Side-chain substitutions in a minibinder against a TIM barrel protein

A lone tryptophan sat in a loop of the binding site, which also offered leucines, prolines and several charged side chains. The target was a xylose isomerase-like TIM barrel domain-containing protein from a Poribacteria bacterium, and the binder was a helical minibinder of 88 residues. Every structure and binding outcome here was computed rather than measured.

Target sequence: MRTYCASTLPFSPFSLREFVGELSEGGVSAIELAQPHFSGVAAEAIDALREETGLNFKSMLSTVRVDAPDGLDALISILDTAQRLSVPIVSIASGGNEDATAREIDTIIDHLKTVTAEAETRNLTLVLYAHEGSLAYNLERTQQILNAIPSENFGFYYSPFHFHRAGDDPVVALRMLSERLVSVYFNCGVDSRTGSEPFWAPEMDFPAICKEIERAGYTEEIMLIYLGLNAETPQPIVEGVLNARAKLETYF

Starting binder: SERFEEFKSLLSERQRERLLRNFDDLLDLVDIFSSVRDQFGGDPEAFQDFMDDAFEDADDEESRFFADAWRRFKRHYGPQFGLSRRRR

Computed backbone of the complex, before any changes:
């Protein structure tokens, strides 16, 4: 049976206790914490939620640019937080931009190697996600970075949407990078361009994508990040996540 | 406004294009607004003063759109970036 993770990013204005119980009761089994929910939080608070809900606090999402002036220090602090909270995975963007020069690419890869070494000493895993506007915006750039950093503590966080957005075939992208695959997520919510729910780029071949996820042997939780809804309470977002989960199950 | 035009000048053409497309992607907002914050040496008060001033008198569709993006960023990430609550 397929299991699911929810990102807390869309819930940033709310406390964890306002929504994680409902997610758990709705069949979500894991959580990715966004920074508003891991910054300054006591380990005891997270442990209490683990006990009360049975949720796997699987990962933390870093939004720190590795090439920012204080980026390395900030990322290392996030690794310390992950260790303190007993969260094994930290997801990061590549930094940089799509037009980076060869020198800029080398510099960013060196920064990523530094953070990876720090993750190794803490027995944590870094996972790189592709994103428009970053160095790792497409298949070619993502593969280049992964090949340059072969560490077991550095892996790939697959999103079909971001590869599709870059003009790559998301099925081919997963096939090509599957040996480094650590986590999978889907971009969900209200697509402001089409008004469609539950998935961004509804024209993608979700059955083929889901089949390739199975073919890759991925058995961990599939993360759902539900964006585009500006709600005054957490419940509409919870409903959106659970609806997206239900829809995605139909493709497996 | 001149302040809004100054804000736009701190962004690359690609960054401006990303914001205008209204991805509703909070990660996109954080990436872009962090880029602007870095240009103020990471000083949260200077950054916030500049941004609030840039959108204070938004009066066309483009400036109102970016003002809304700034409001969403503050709502979701304001405390993390050391931003102060301010009267409206």
């Amino acid at each position: 049976m397929r299991t699911y993770c929810a990102s807390t990013l869309p819930f940033s204005p709310f406390s964890l206790r306002e929504f994680v119980g409902e997610l758990s009761e709705g069949g979500v089994s894991a959580i990715e914490l966004a920074q508003p929910h891991f910054s300054g939080v006591a380990a005891e608070a997270i442990d209490a939620l683990r006990e009360e809900t049975g949720l796997n606090f699987k990962s933390m999402l870093s939004t720190v640019r590795v090439d920012a002036p204080d980026g390395l220090d900030a990322l290392i602090s996030i690794l310390d937080t992950a260790q303190r909270l007993s969260v094994p995975i930290v997801s990061i963007a590549s930094g940089g931009n799509e037009d980076a020069t060869a020198r800029e690419i080398d510099t960013i890869i060196d920064h990523l190697k530094t953070v990876t070494a720090e993750a190794e000493t803490r027995n944590l895993t870094l996972v790189l996600y592709a994103h428009e506007g970053s160095l790792a915006y497409n298949l070619e750039r993502t593969q280049q970075i992964l090949n340059a950093i072969p560490s077991e503590n550095f892996g790939f966080y697959y999103s079909p949407f971001h590869f599709h957005r870059a003009g790559d075939d998301p099925v081919v992208a997963l096939r090509m990078l599957s040996e480094r695959l650590v986590s999978v997520y889907f971009n969900c919510g209200v697509d402001s361009r089409t008004g469609s729910e539950p998935f961004w780029a509804p024209e993608m071949d979700f059955p083929a994508i889901c089949k390739e996820i199975e073919r890759a042997g991925y058995t961990e939780e599939i993360m759902l990040i539900y964006l585009g809804l500006n709600a005054e309470t957490p419940q509409p977002i919870v409903e959106g996540v659970l609806n997206a989960r239900a829809k995605l199950e139909t493709y497996f | 406004s001149e302040r809004f035009e100054e804000f736009k000048s701190l962004l690359s053409e690609r960054q401006r294009e990303r914001l205008l497309r209204n991805f509703d992607d909070l990660l996109d907002l954080v990436d872009i607004f962090s880029s602007v914050r870095d240009q103020f040496g990471g000083d949260p008060e200077a950054f916030q003063d500049f941004m609030d001033d840039a959108f204070e008198d938004a009066d066309d569709e483009e400036s109102r759109f970016f003002a809304d993006a700034w409001r969403r960023f503050k709502r979701h990430y304001g405390p993390q970036f050391g931003l102060s609550r301010r009267r409206r």

Each variant was compared with the baseline, the best design up to that point, initially the starting binder.

1. The His76→Leu variant was predicted to bind less strongly. In the binder's fifth helix, His76 had rested against target Ser12 and Pro13. With leucine, the binder could not be placed reliably, suggesting that this target loop preferred a flat ring.

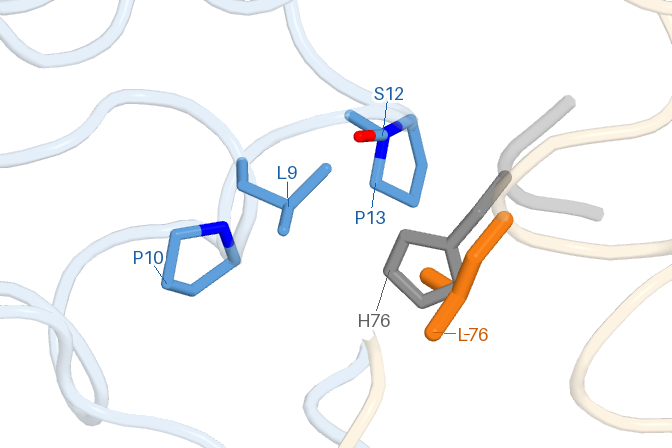
His76→Leu near target Ser12 and Pro13, with the old side chain gray, the new one orange and target residues blue. The close-ups each come from a single predicted structure, whose polar contacts are dashed; the description keeps to bonds found in a majority of the models.

2. With Phe23→Glu introduced, predicted affinity fell. This binder loop residue had made no consistent target contact, so the contacts did not explain why the modelled complex became uncertain. The phenylalanine may have supported the loop's own shape.

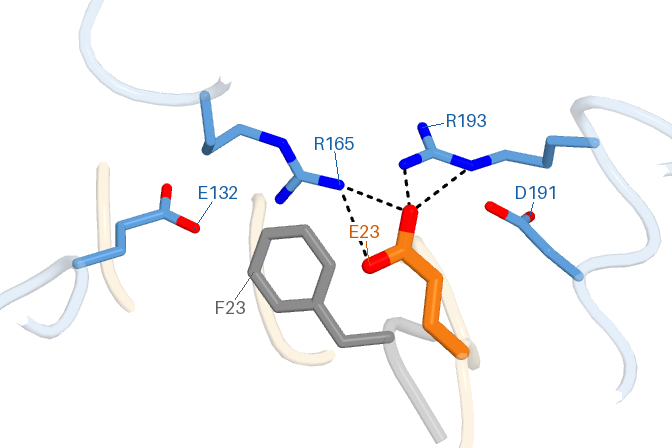
Phe23→Glu with target Glu132, Arg165, Asp191 and Arg193.

3. His76→Ile yielded a looser binder in the prediction. No dependable arrangement emerged to replace the histidine's packing against target Ser12 and Pro13. Like leucine, isoleucine was branched and aliphatic, apparently a poor substitute for a ring.

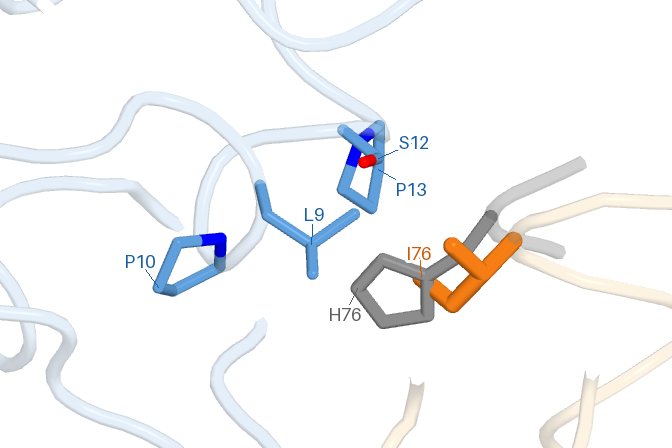
His76→Ile beside target Ser12 and Pro13.

4. The Arg21→Tyr variant was set against the baseline, and its computed binding was about the same. In the binder's second helix, Arg21 had paired with target Glu132 while lying near the like charge of target Arg165. Tyrosine instead met target Arg193 and made a backbone hydrogen bond to target Ser192. Elsewhere, new hydrogen bonds appeared and binder Arg14 lost a salt bridge. Gains and losses may have cancelled, and arginine stayed.

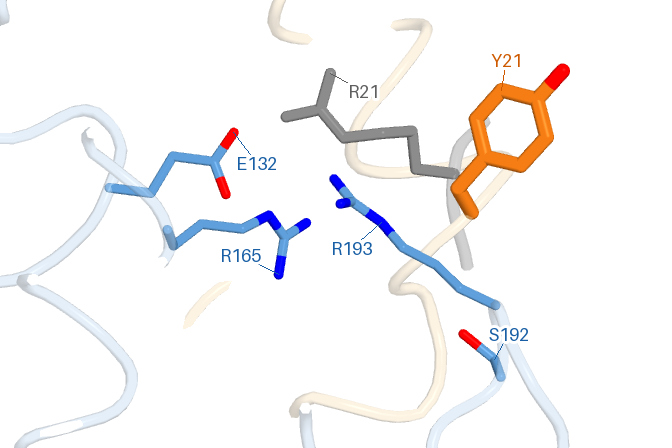
Arg21→Tyr with target Glu132, Arg165, Ser192 and Arg193.

5. Once the binder acquired Arg75→Ser, the complex was expected to be less stable. From the fifth helix, arginine had lain against target Pro13 and hydrogen-bonded to target Asn230 and the backbone of Ala231. Serine was probably too short to reach them, and the binder's placement became doubtful.

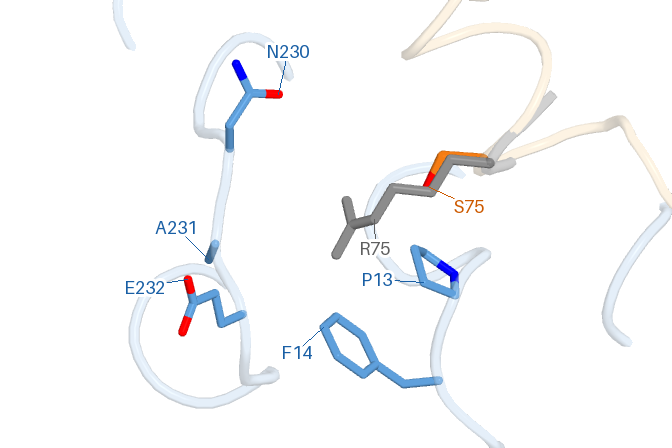
Arg75→Ser near target Pro13, Asn230 and Ala231.

6. The Asp31→Phe variant was predicted to bind far more strongly and became the baseline. In the binder's third helix, aspartate had formed a salt bridge with target Arg65, whereas phenylalanine settled among target Thr63, Ala93, Tyr129 and His131. Burying a large ring there apparently outweighed losing that bridge, along with polar contacts made by binder Arg14 and Arg18.

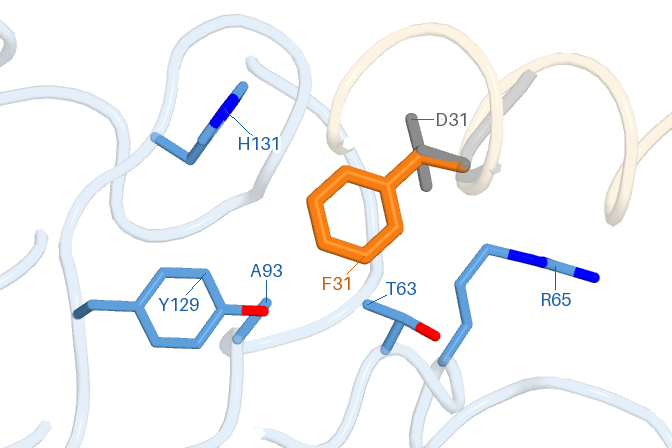
Asp31→Phe with target Thr63, Arg65, Ala93, Tyr129 and His131.

7. Leu26→Pro yielded a binder modelled as roughly equivalent to the baseline, and it was not kept. Leucine, at the start of the third helix, had touched target Leu9 and Leu227, while proline met target Trp200. Because the whole binder sat differently, the tie did not show that proline could fill leucine's place.

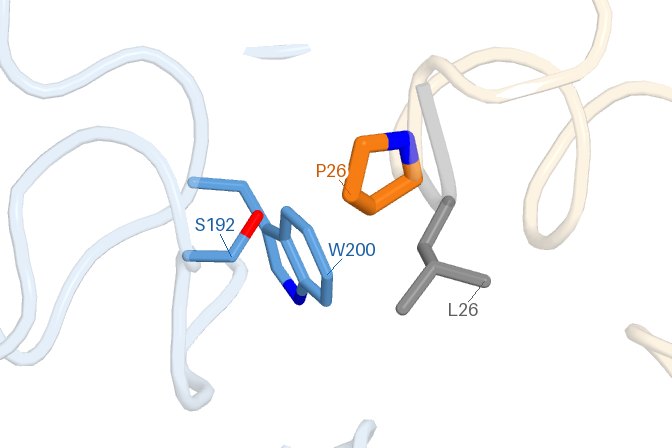
Leu26→Pro near target Ser192 and Trp200, with the old binder superimposed on the new pose.

8. Compared with the baseline, the Asp28→Met variant showed superior predicted binding and was carried forward. The third-helix aspartate had touched target His131, and methionine extended this packing to target Glu132. A longer, neutral side chain plausibly suited that acidic neighbour better than another negative charge.

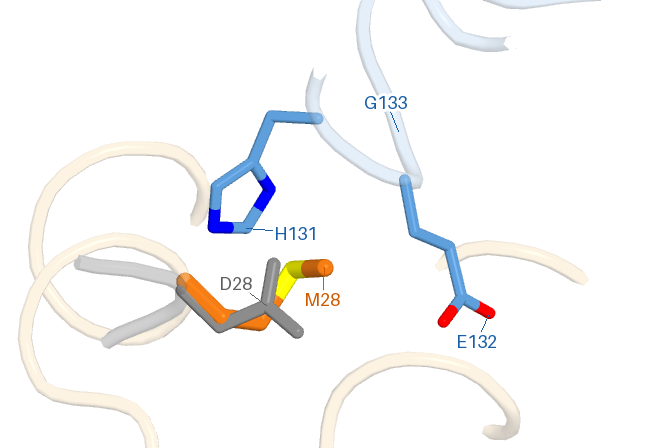
Asp28→Met beside target His131 and Glu132.

9. With Leu20→Ala, the modelled complex was about as stable as before, and the baseline stood. This second-helix position lost its backbone hydrogen bond to target Arg193, suggesting that neither the bond nor the leucine side chain contributed much.

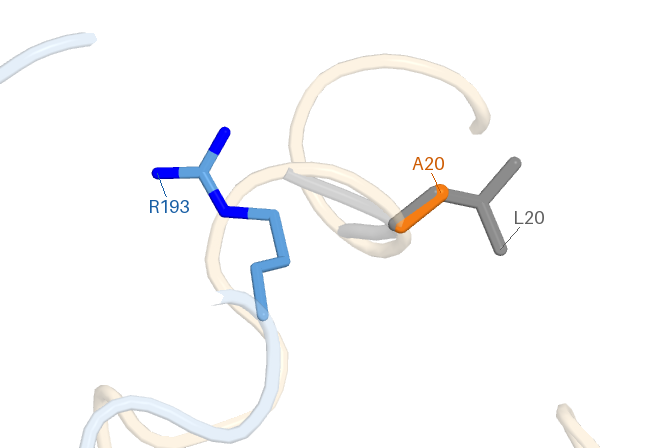
Leu20→Ala near target Arg193.

10. The Arg14→Phe variant was predicted to bind far less strongly. From the binder's second helix, arginine had made a salt bridge with target Asp99. An uncharged ring could not pair with this acidic loop, which may explain why no convincing complex emerged.

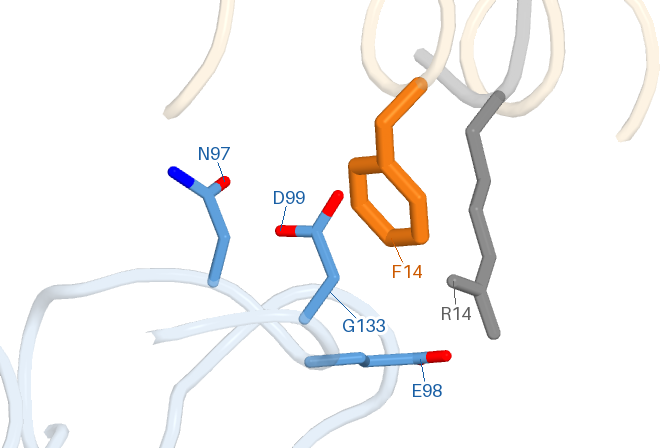
Arg14→Phe with target Asn97, Glu98 and Asp99.

11. With Leu26→Phe introduced, computed affinity fell sharply. The ring still touched target Leu9 and Leu227, but binder Leu20, Phe31 and Tyr77 lost contacts with target Arg193, Thr63 and Pro36, respectively. The extra bulk may have wedged the surfaces apart, a problem the smaller proline would not have posed.

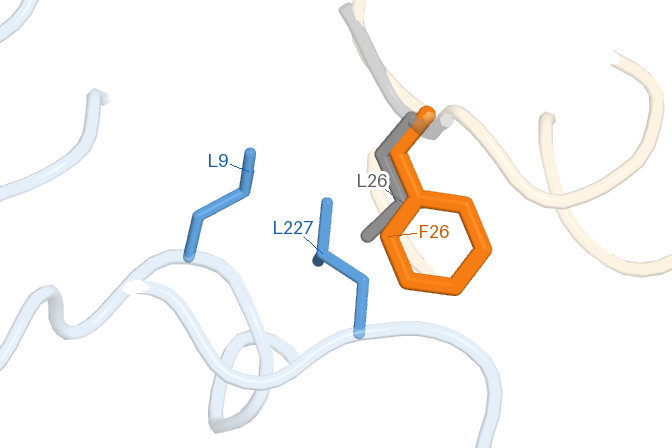
Leu26→Phe beside target Leu9 and Leu227.

12. Arg14→Leu yielded a much looser binder in the prediction. Leucine could not reproduce the salt bridge to target Asp99, and the binder's position was again uncertain. Since aromatic and aliphatic replacements fared alike, the missing positive charge was the likely cause.

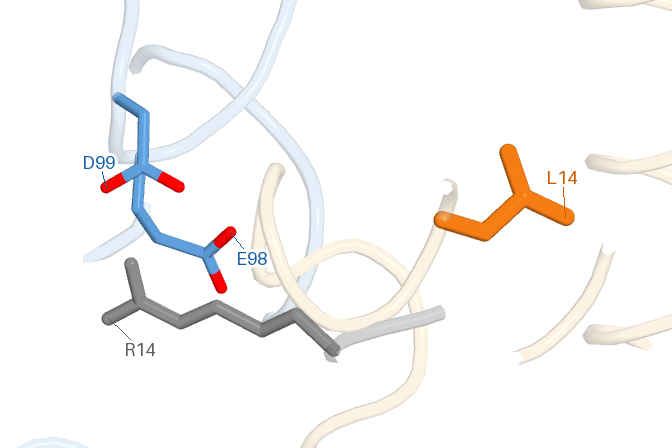
Arg14→Leu near target Glu98 and Asp99, with the variant superimposed on the earlier design's pose.

13. Set against the baseline, the Phe31→Leu variant had inferior predicted binding. Phenylalanine had engaged target Thr63, Ala93, Tyr129 and His131, but leucine only grazed target Thr63 and Arg65. Binder Leu20 also lost its bond to target Arg193. Hydrophobicity alone seemed insufficient without the ring's size.

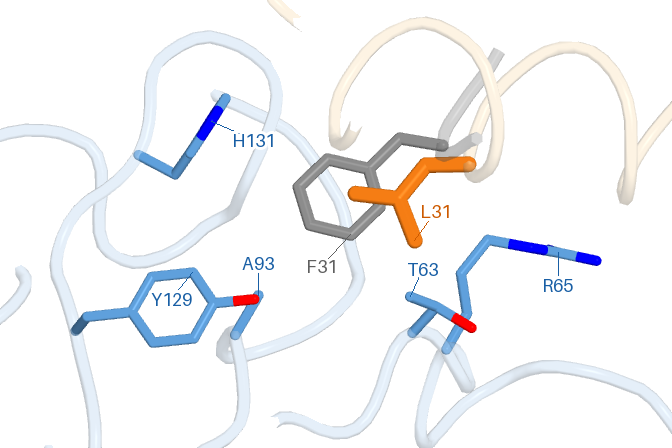
Phe31→Leu with target Thr63, Arg65, Ala93, Tyr129 and His131.

14. After Tyr77→Val, the complex was expected to be about as stable, so the baseline was unchanged. The fifth-helix tyrosine had leaned on target Leu9 and Pro36, whereas valine merely brushed Leu9. The contacts did not explain why this thinner packing cost so little.

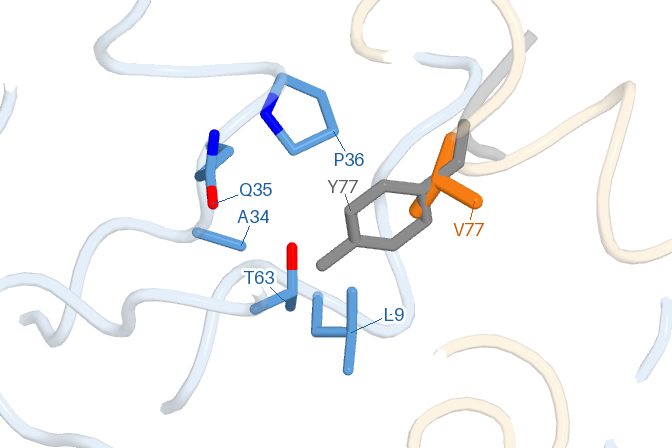
Tyr77→Val near target Leu9 and Pro36.

15. The Asn22→Asp variant was expected to bind less strongly. In a binder loop, asparagine had hydrogen-bonded to both target Glu132 and Arg165. Aspartate formed a salt bridge with the arginine but brought negative charge close to the glutamate. Although binder Arg14 and Arg18 also gained salt bridges, a neutral amide seemed the better fit between opposite charges.

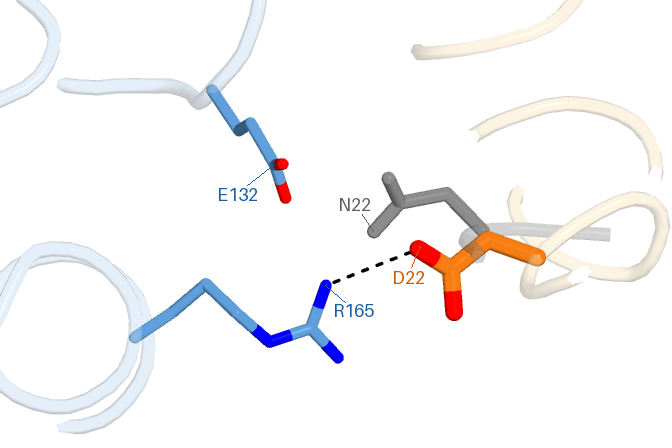
Asn22→Asp with target Glu132 and Arg165.

16. With His76→Phe introduced, predicted affinity held roughly steady, and histidine was retained. Phenylalanine preserved the packing against target Ser12 and Pro13, added target Pro10 and Asn230, and made a backbone hydrogen bond to Ser12. Together with the leucine and isoleucine variants, this suggested that the ring mattered more than its polarity.

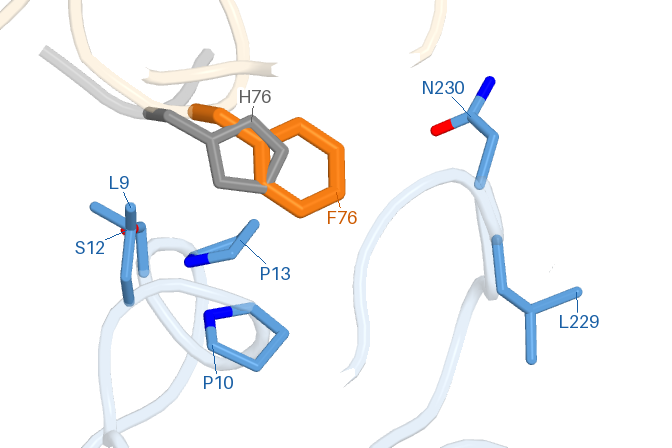
His76→Phe near target Pro10, Ser12, Pro13 and Asn230.

17. Tyr77→Phe yielded a binder predicted to be tighter, which became the baseline. Without its hydroxyl, the ring still lay against target Leu9 and Pro36. Elsewhere, binder Gln80 gained a hydrogen bond to target Thr63, and binder Phe31 exchanged contact with target Tyr129 for Arg65. A fully nonpolar ring may have suited this hydrophobic patch better than the more polar tyrosine or the smaller valine.

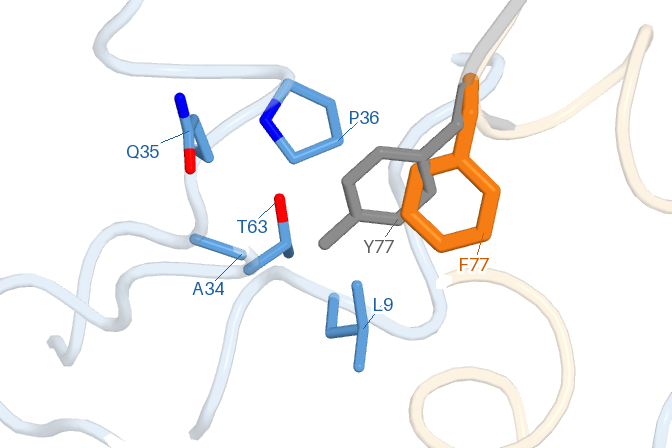
Tyr77→Phe with target Leu9, Pro36 and Thr63.

18. The Arg21→Phe variant was practically indistinguishable from the baseline in computed binding and was not adopted. Phenylalanine only skimmed target Ser192 and Arg193. As with tyrosine, losing the attraction to target Glu132 may have been offset by relieving the repulsion from target Arg165.

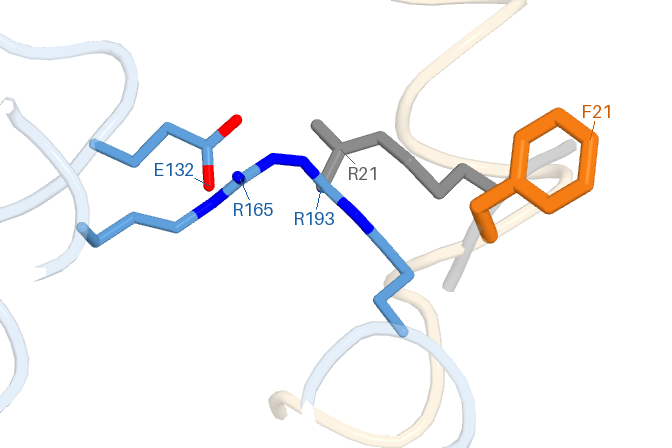
Arg21→Phe near target Glu132, Arg165 and Arg193.

The best design overall carried Asp28→Met/Asp31→Phe/Tyr77→Phe. Its predicted binding ranked far above that of the starting binder, and its interface was modelled with confidence.

Final binder: SERFEEFKSLLSERQRERLLRNFDDLLMLVFIFSSVRDQFGGDPEAFQDFMDDAFEDADDEESRFFADAWRRFKRHFGPQFGLSRRRR

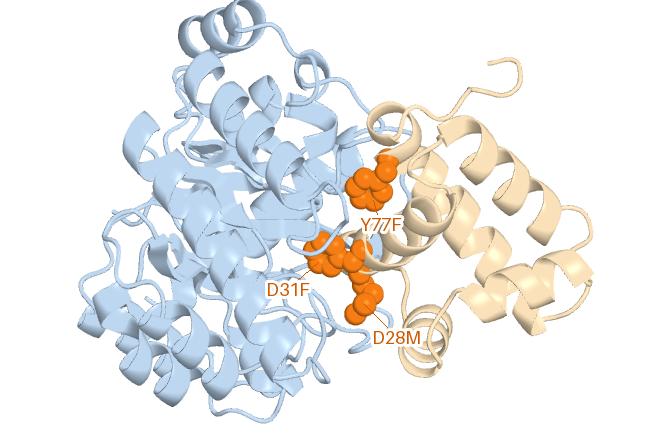
The final complex, with the target pale blue, the binder pale orange and the side chains of Asp28→Met/Asp31→Phe/Tyr77→Phe as orange spheres.

The predictions favored a hydrophobic third helix on the binder, with Phe31 against target Thr63, Arg65 and Ala93, Met28 against target His131 and Glu132, and Leu26 against target Leu9 and Leu227. Binder Asp25, Leu27 and Val30 also lined the interface but were never varied. In the fifth helix, the predictions favored a long hydrogen-bond donor at position 75, a ring at 76 and phenylalanine at 77. Elsewhere on the binder, they favored arginine at 14, facing target Asp99, and a neutral amide at 22, while positions 20 and 21 tolerated the changes tried.

They argued most strongly against hydrophobic replacements for binder Arg14, a bulky ring at 26 and aspartate at 31. Less severely, they disfavored acidic side chains at 22, 23 and 28, leucine at 31, serine at 75 and branched aliphatic side chains at 76.